A lysine on a loop of the target met the starting antibody in three ways at once: through a salt bridge, side-chain packing and a hydrogen bond between backbones. That target was a BppU N-terminal domain-containing protein from Dehalococcoidia bacterium CG2_30_46_9.

Target sequence, possibly a single domain: MTVTIKSLKDGQLPSSKTTLYTVPAATQTVINRIRLVNTNSTAETINLYFKASGGTSRRIIPEDYSLAAKALFVMDDVLTMEVSDVVEGDTTTVSKVDYVISGAENS

Starting antibody Fv: VH: EVQLVESGGALVQPGRSLRLSCAASGFTFSDYAMHWVRQAPGKGLEWVSGINLHGSYTGYADSVKGRFTISRDNAKNSLYLQVNSLRAEDTALYYCVKEGIVYDSNGNPNSTIAYWGQGTLVTVSS VL: DIVMTQFPLSLPVTPGEPASISCRSSQSLVGGYGNILLDWYLQKPGQSPQLLIYLLSNRASGVPDRFSGSGSGTDFTLKISRVEAEDVGVYYCMQILEKPTFGQGTRLEIK

Computed backbone of the complex, before any changes:
């Protein structure tokens, strides 16, 4: 088994709920931090979710969280995830909120 | 299959009000931002209003702001547009539209307007 | 608001010939990844609009490869390499970077 510490995914939030990261086959994932930066000049309404494979989306930050213009948000609670589990997210305006998901994959 | 069925369009006099409805099926309604787009007879497409997943954020075109109100009921998979103080220039076919998620060549997700209903006709005539 | 300007507004084409439709935006449509947030729609006679091209150059599901999109931050082009009768209709460019806005439409017709 190999543990790889890495940026699991980086990107920008879309305006409808979307999968951001999927745990690869034969892998367990630990997320230690998700960073969000609002690059817009106005507030953005953000959401983040965990969804187990075959399961239901569960919120991991408050619903419709108001992230102020130019602000950083950090979700730094550890998430442990199994194969095909996903992180999902959304915001109000496309191309305005950057995200970085950091952690380790054990394969 | 994604289905969007609009209703509530009618022939009305100026200054009157209508409530447009859109019944959605074939997808998880509460996962998607929704919009109304209209098309005056023989004219192009005009975005009218949009609403985020739970209705905490709404947006409007300047031409309808203050007169139109978008809302949604996620328990009923329904999108609404309250159209007040109607004017002749509001005569149009009103489409309910659903956002979709598309991916660029690097796998990055982006939003687009992917699915359109058949529209409901609002005619404002004296 | 971002203004989208299409030209020509009317495009008569002989079947089998290429066609080209231009769209210009009043400001850059480049997103945070350097991708361009420009979509194309086709509205066939009597039908609702349908997504044709997304993110500048990607064909939507079921769209023939004779359709292609290209452009830069403010100047975009939709090309049809060989026009067929089923391609008639009105073509719209659209941006969703902020409040969605559409071009005026280009009516493609067979002459």
């Amino acid at each position: 088994m190999t543990v790889t510490i890495k940026s699991l995914k980086d990107g920008q939030l879309p305006s409808s709920k979307t999968t951001l990261y999927t745990v690869p086959a034969a892998t367990q994932t630990v997320i230690n931090r998700i960073r969000l930066v609002n690059t817009n000049s106005t507030a953005e309404t953000i959401n983040l979710y965990f969804k187990a494979s075959g399961g239901t989306s569960r919120r991991i930050i408050p619903e419709d969280y108001s992230l102020a213009a130019k602000a950083l948000f950090v979700m730094d609670d550890v998430l442990t995830m199994e194969v095909s589990d996903v992180v999902e997210g959304d915001t109000t305006t496309v191309s305005k909120v950057d995200y970085v998901i950091s952690g380790a994959e054990n394969s | 299959e994604v289905q969007l069925v609009e209703s509530g369009g009618a022939l009305v006099q100026p200054g009157r009000s209508l409530r447009l409805s859109c019944a959605a099926s074939g997808f998880t309604f509460s996962d998607y931002a929704m919009h109304w787009v209209r098309q005056a007879p023989g004219k192009g497409l005009e975005w009218v209003s949009g609403i985020n997943l739970h209705g905490s954020y709404t947006g409007y075109a300047d031409s309808v702001k203050g007169r139109f109100t978008i809302s949604r009921d996620n328990a009923k998979n329904s999108l609404y547009l309250q159209v007040n103080s109607l004017r002749a220039e509001d005569t149009a076919l009103y489409y309910c539209v659903k956002e979709g998620i598309v991916y660029d060549s690097n796998g990055n997700p982006n939003s687009t307007i992917a699915y359109w209903g058949q529209g409901t006709l609002v005619t404002v005539s004296s | 608001d971002i203004v989208m300007t299409q030209f020509p507004l009317s495009l008569p084409v002989t079947p089998g010939e290429p066609a080209s439709i231009s769209c210009r935006s009043s400001q850059s449509l480049v997103g945070g990844y350097g991708n361009i947030l420009l979509d194309w729609y086709l509205q066939k006679p009597g039908q609702s609009p349908q997504l044709l091209i997304y993110l500048l150059s990607n064909r939507a599901s079921g769209v023939p490869d004779r359709f292609s999109g290209s452009g830069s931050g403010t100047d975009f082009t939709l090309k049809i390499s060989r026009v067929e009768a089923e391609d008639v209709g009105v073509y719209y460019c659209m941006q969703i970077l902020e409040k969605p806005t559409f071009g005026q439409g280009t009516r493609l017709e067979i002459k």

Antibody residues are marked HC (heavy chain) or LC (light chain), and unmarked residues belong to the target. Numbering runs sequentially along each chain. All structures and outcomes came from computer prediction, with nothing measured at the bench. Each round was compared with the working design, the best one up to that point.

## Round 1

HC N52I + LC L97F changed two peripheral residues: the asparagine brushed T45, D64 and T92, and the leucine grazed T93 through K96. Predicted binding was weaker. The isoleucine packed against T45 and T92 and the phenylalanine against S95, so closer contact alone was evidently not enough.

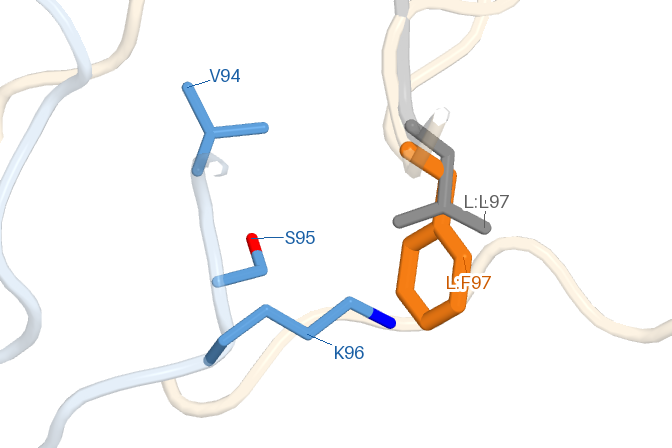
LC L97F beside target V94, S95 and K96, with the old side chain gray, the new one orange and target residues blue. Throughout, dashed lines are the polar contacts of just the one model drawn; only those that persist from model to model count as bonds in the text.

## Round 2

In HC D31R + LC L97V, the aspartate that made all three contacts with the loop lysine, K17, became arginine, and the peripheral leucine shrank. The pair was predicted to be deleterious. The arginine kept the backbone bond and found a salt bridge to E88, but placed positive charge beside K17, a plausible source of repulsion. The valine made only light contact.

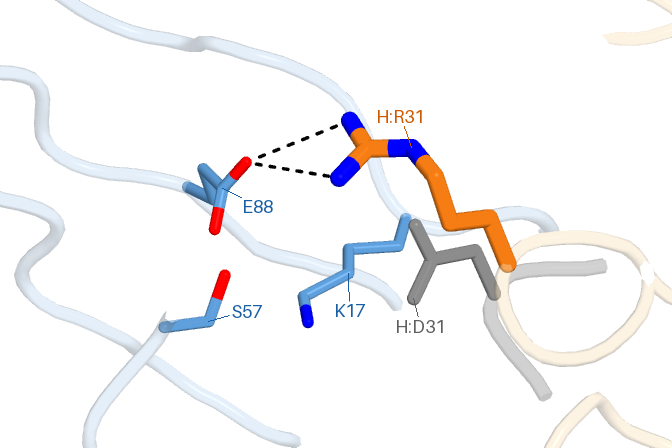
HC D31R with target K17, S57 and E88.

## Round 3

HC D31F + HC Y32W + HC I101P replaced the partner of K17, a tyrosine resting on S16, and an isoleucine lying across P14, S16 and T18. The predicted loss was large, and the antibody could not be placed reliably. Lost charge pairing, added bulk or a stiffened CDR-H3 could each have contributed.

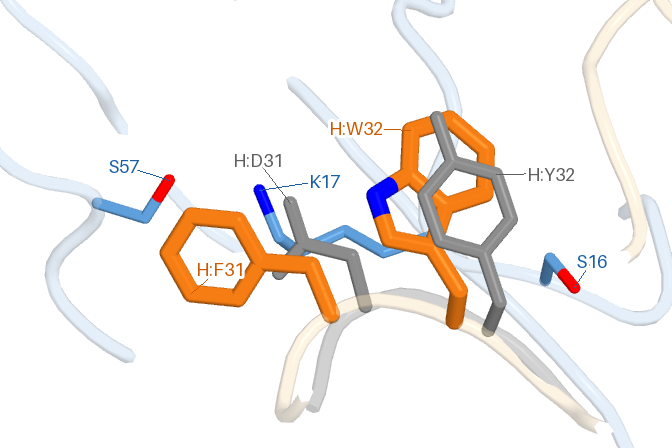
HC D31F + HC Y32W with target S16, K17 and S57.

## Round 4

HC S56T + LC L37M altered a serine hydrogen-bonded to D64 and a leucine skimming V94 and S95. Predicted binding was much weaker. The threonine still bonded to D64, the methionine grazed V94, and HC H54 gained contacts with Y49 and D64. These contacts did not explain the loss.

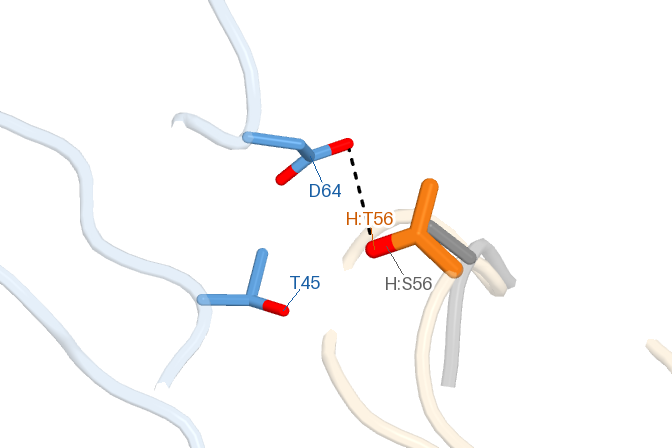
HC S56T with target T45 and D64.

## Round 5

Two serines became long, positive residues in HC S56R + HC S111K. The first had bonded to D64, the second to the backbone and side chain of S15. This was expected to hurt badly. No dependable arrangement of the complex emerged, perhaps because these short-range polar contacts left little room for long side chains.

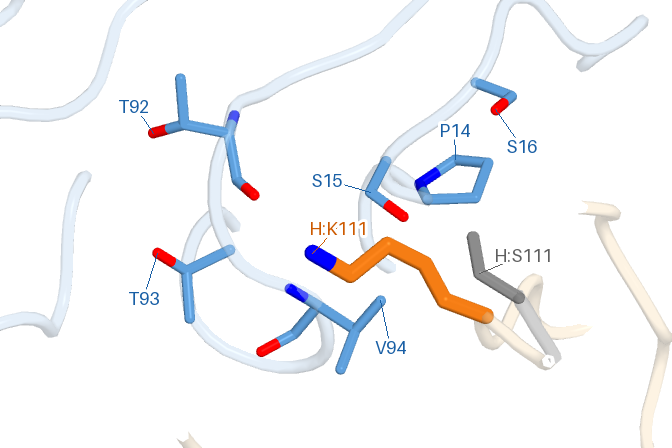
HC S111K laid onto the earlier design's pose, with target P14 to S16 and T92 to V94.

## Round 6

HC A33W + LC Y33W + LC L37S replaced an alanine whose backbone bonded to S16, a tyrosine that lay on G11 and Q12 and bonded to the Q12 backbone, and the leucine near V94. The set was predicted to weaken binding.

HC W33 added contacts with S15 and T92, while LC W33 reached D10 but lacked the Q12 bond. LC S37 made no lasting contact, and HC L53 left D90. Those losses may have outweighed the added packing.

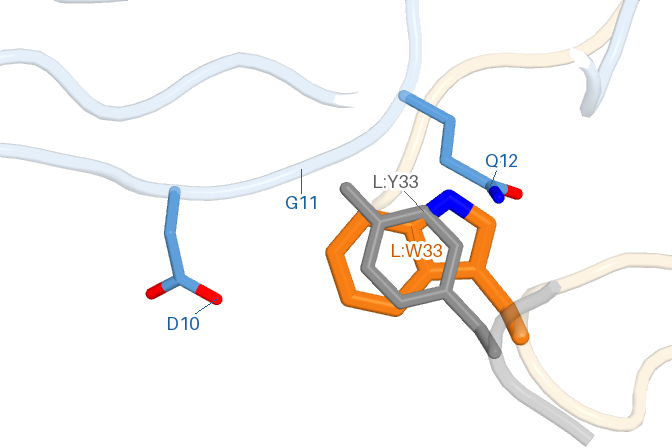
LC Y33W with target D10, G11 and Q12.

## Round 7

HC N110P + LC L37I changed two residues in faint contact with S95, the leucine also nearing V94. A large predicted loss followed, with no trustworthy binding geometry. Since little direct contact was at stake, proline or the branched isoleucine may have disturbed the antibody's own loops.

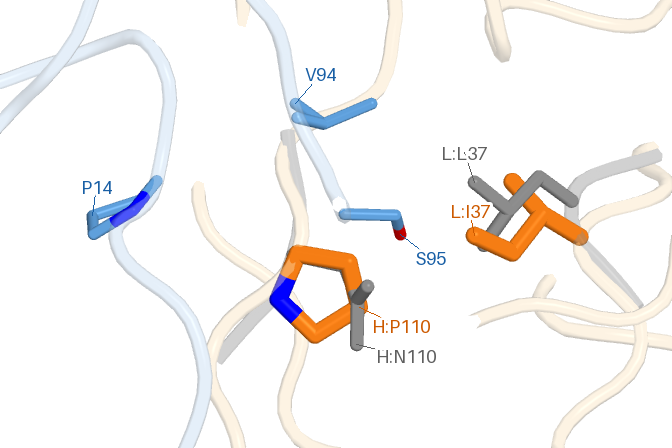
LC L37I + HC N110P with target P14, V94 and S95.

## Round 8

HC H54K + HC S56Y both fell in CDR-H2, where the histidine bonded to R59 and leaned on E63, and the serine bonded to D64. Predicted binding fell sharply. The antibody's position became uncertain; possibly lysine repelled R59, or tyrosine crowded D64.

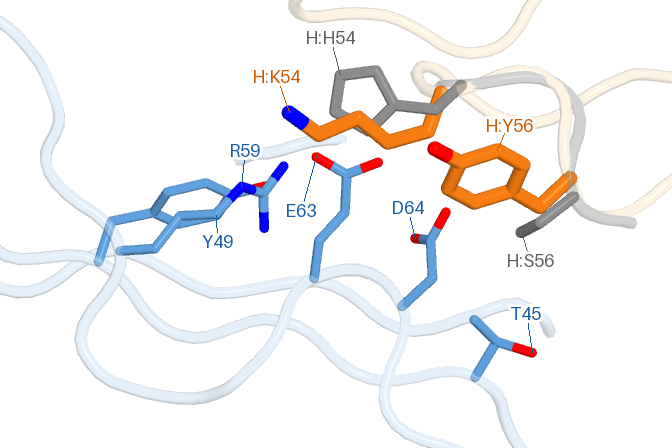
HC H54K + HC S56Y laid onto the earlier design's pose, with target T45, Y49, R59, E63 and D64.

## Round 9

HC A33K + HC V102I, still made on the starting antibody, changed the alanine bonded to S16 and a valine with no persistent target contact. The pair was predicted to be beneficial and entered the working design.

The lysine kept the S16 bond, packed against S15 and hydrogen-bonded to the T92 backbone, while the isoleucine stayed off the target. Elsewhere, LC L37 settled on V94, the LC L97 backbone bonded to K96, and HC L53 left D90. A flexible lysine spanning two target loops was a plausible cause, though neither mutation was tested alone.

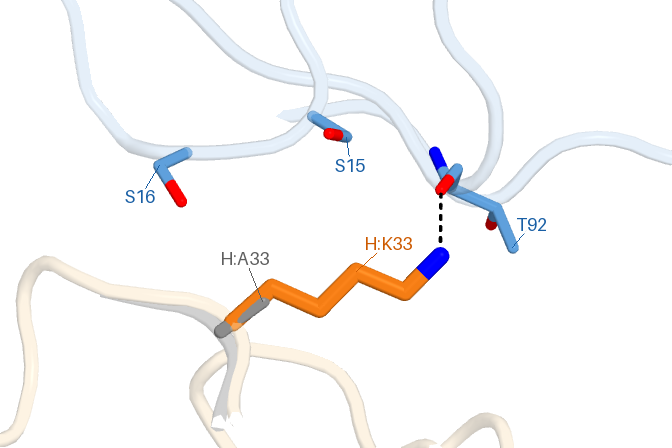
HC A33K with target S15, S16 and T92.

## Round 10

HC D31L + HC S111R + LC E98R replaced the aspartate paired with K17, the serine bonded to the S15 backbone, and a glutamate just reaching K96. They were predicted to weaken binding greatly, and no convincing complex formed. Removing two acids near target lysines while adding two arginines probably spoiled the charge match.

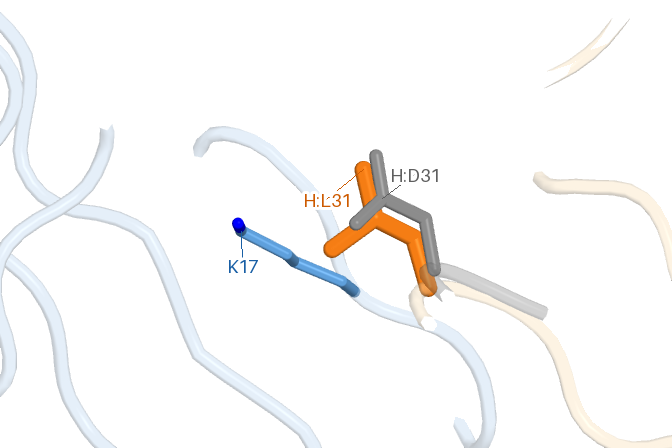
HC D31L laid onto the earlier design's pose, with target K17.

## Round 11

Before HC Y32F + HC N110T, the tyrosine only grazed S16, and the asparagine brushed P14, V94 and S95. Predicted binding was stronger, and both mutations were carried forward. The phenylalanine packed against S16, while the threonine lightly touched P14 and V94. Losing the hydroxyl may have let the ring sit closer, or threonine may have suited the shape of CDR-H3.

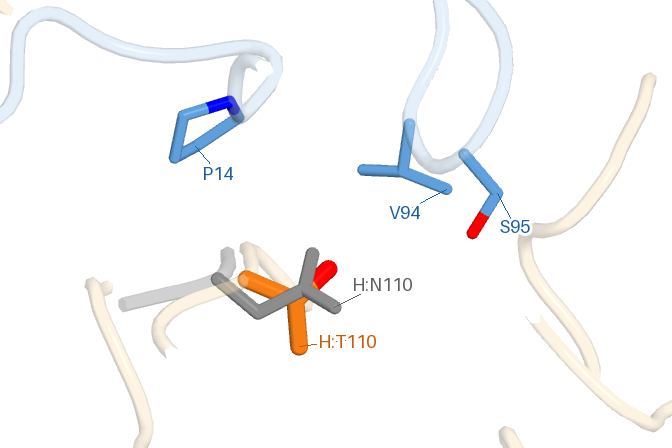
HC N110T with target P14, V94 and S95.

## Round 12

HC L53Q + HC S111Y changed a leucine lying against K17 and D90 and the serine now bonded to both S15 and S16. The pair was predicted to be strongly deleterious, leaving the binding mode unresolved. Like lysine and arginine before it, tyrosine may have been too large for HC 111, although each came with other mutations.

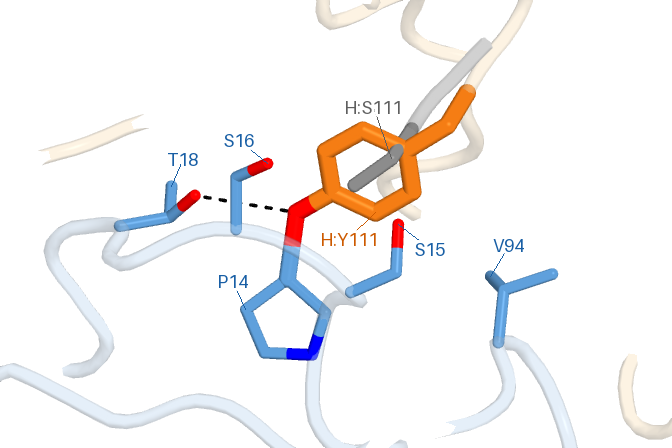
HC S111Y with target P14, S15, S16, T18 and V94.

## Round 13

HC K33R + LC I96Y exchanged the lysine linking S15, S16 and T92, along with an isoleucine grazing V94. The result was a predicted loss. Arginine reproduced the lysine's contacts, and tyrosine pressed against V94. However, HC N52 lost a hydrogen bond to T45, and the LC Y33 bond moved from the Q12 backbone to that of G11, suggesting that the added bulk shifted the interface.

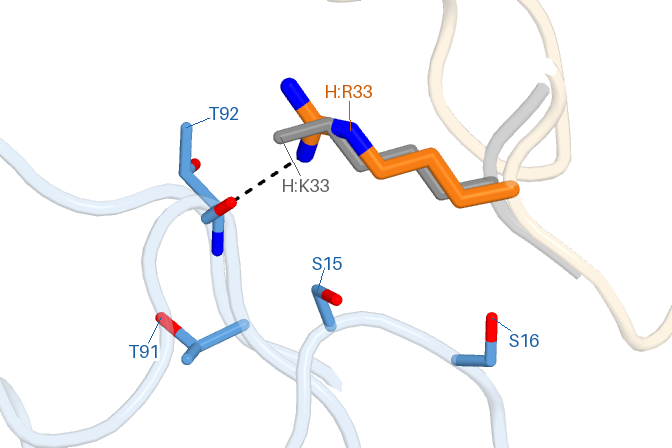
HC K33R with target S15, S16, T91 and T92.

## Round 14

HC S111T + LC A60F + LC I96N changed the serine bonded to S15 and S16, an alanine without lasting target contact, and the isoleucine near V94. The set was predicted to strengthen binding and joined the working design.

Threonine kept the bonds to S15 and packed against P14 and S16, plausibly because it retains a hydroxyl while adding only a methyl. Neither LC mutation added direct contact. Elsewhere, HC N108 bonded to K9, LC L37 packed against S95, and LC E98 formed a salt bridge with K96. The HC N52 bond to T45 was lost, as was some packing by HC I101 and HC P109. No single mutation could be credited.

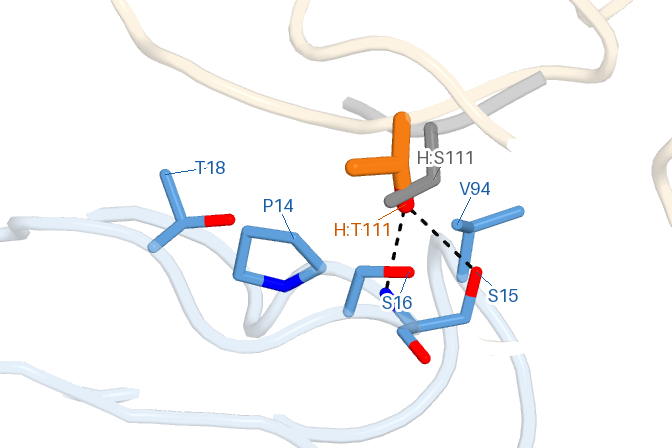
HC S111T with target P14, S15, S16, T18 and V94.

## The resulting design

The best design carried HC Y32F + HC A33K + HC V102I + HC N110T + HC S111T + LC A60F + LC I96N. Its interface was modelled with confidence, and its predicted binding was far stronger than at the start.

Final sequence: VH: EVQLVESGGALVQPGRSLRLSCAASGFTFSDFKMHWVRQAPGKGLEWVSGINLHGSYTGYADSVKGRFTISRDNAKNSLYLQVNSLRAEDTALYYCVKEGIIYDSNGNPTTTIAYWGQGTLVTVSS VL: DIVMTQFPLSLPVTPGEPASISCRSSQSLVGGYGNILLDWYLQKPGQSPQLLIYLLSNRFSGVPDRFSGSGSGTDFTLKISRVEAEDVGVYYCMQNLEKPTFGQGTRLEIK

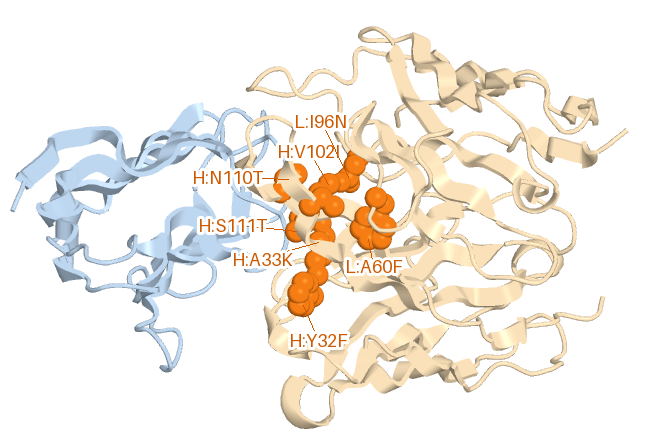
The whole final complex, with the target pale blue, the antibody pale orange and side chains that differ from the start as orange spheres.

The predictions favored a close fit around the target's P14 to T18 stretch: an acid at HC 31 for K17, phenylalanine at HC 32 against S16, a lysine at HC 33 reaching T92, and a small hydroxyl side chain at HC 111 for S15. HC E99, never varied, bonded to S15 and S16. Around this core, the favored design kept HC H54 on R59, HC S56 on D64, LC Y33 across D10 to Q12, and LC E98 opposite K96.

Because mutations always came in groups, the warnings remain tentative. The predictions disfavored positive charge beside K17, R59 or K96, large residues at HC 111, new prolines in CDR-H3, and every tested replacement of HC S56 or LC L37.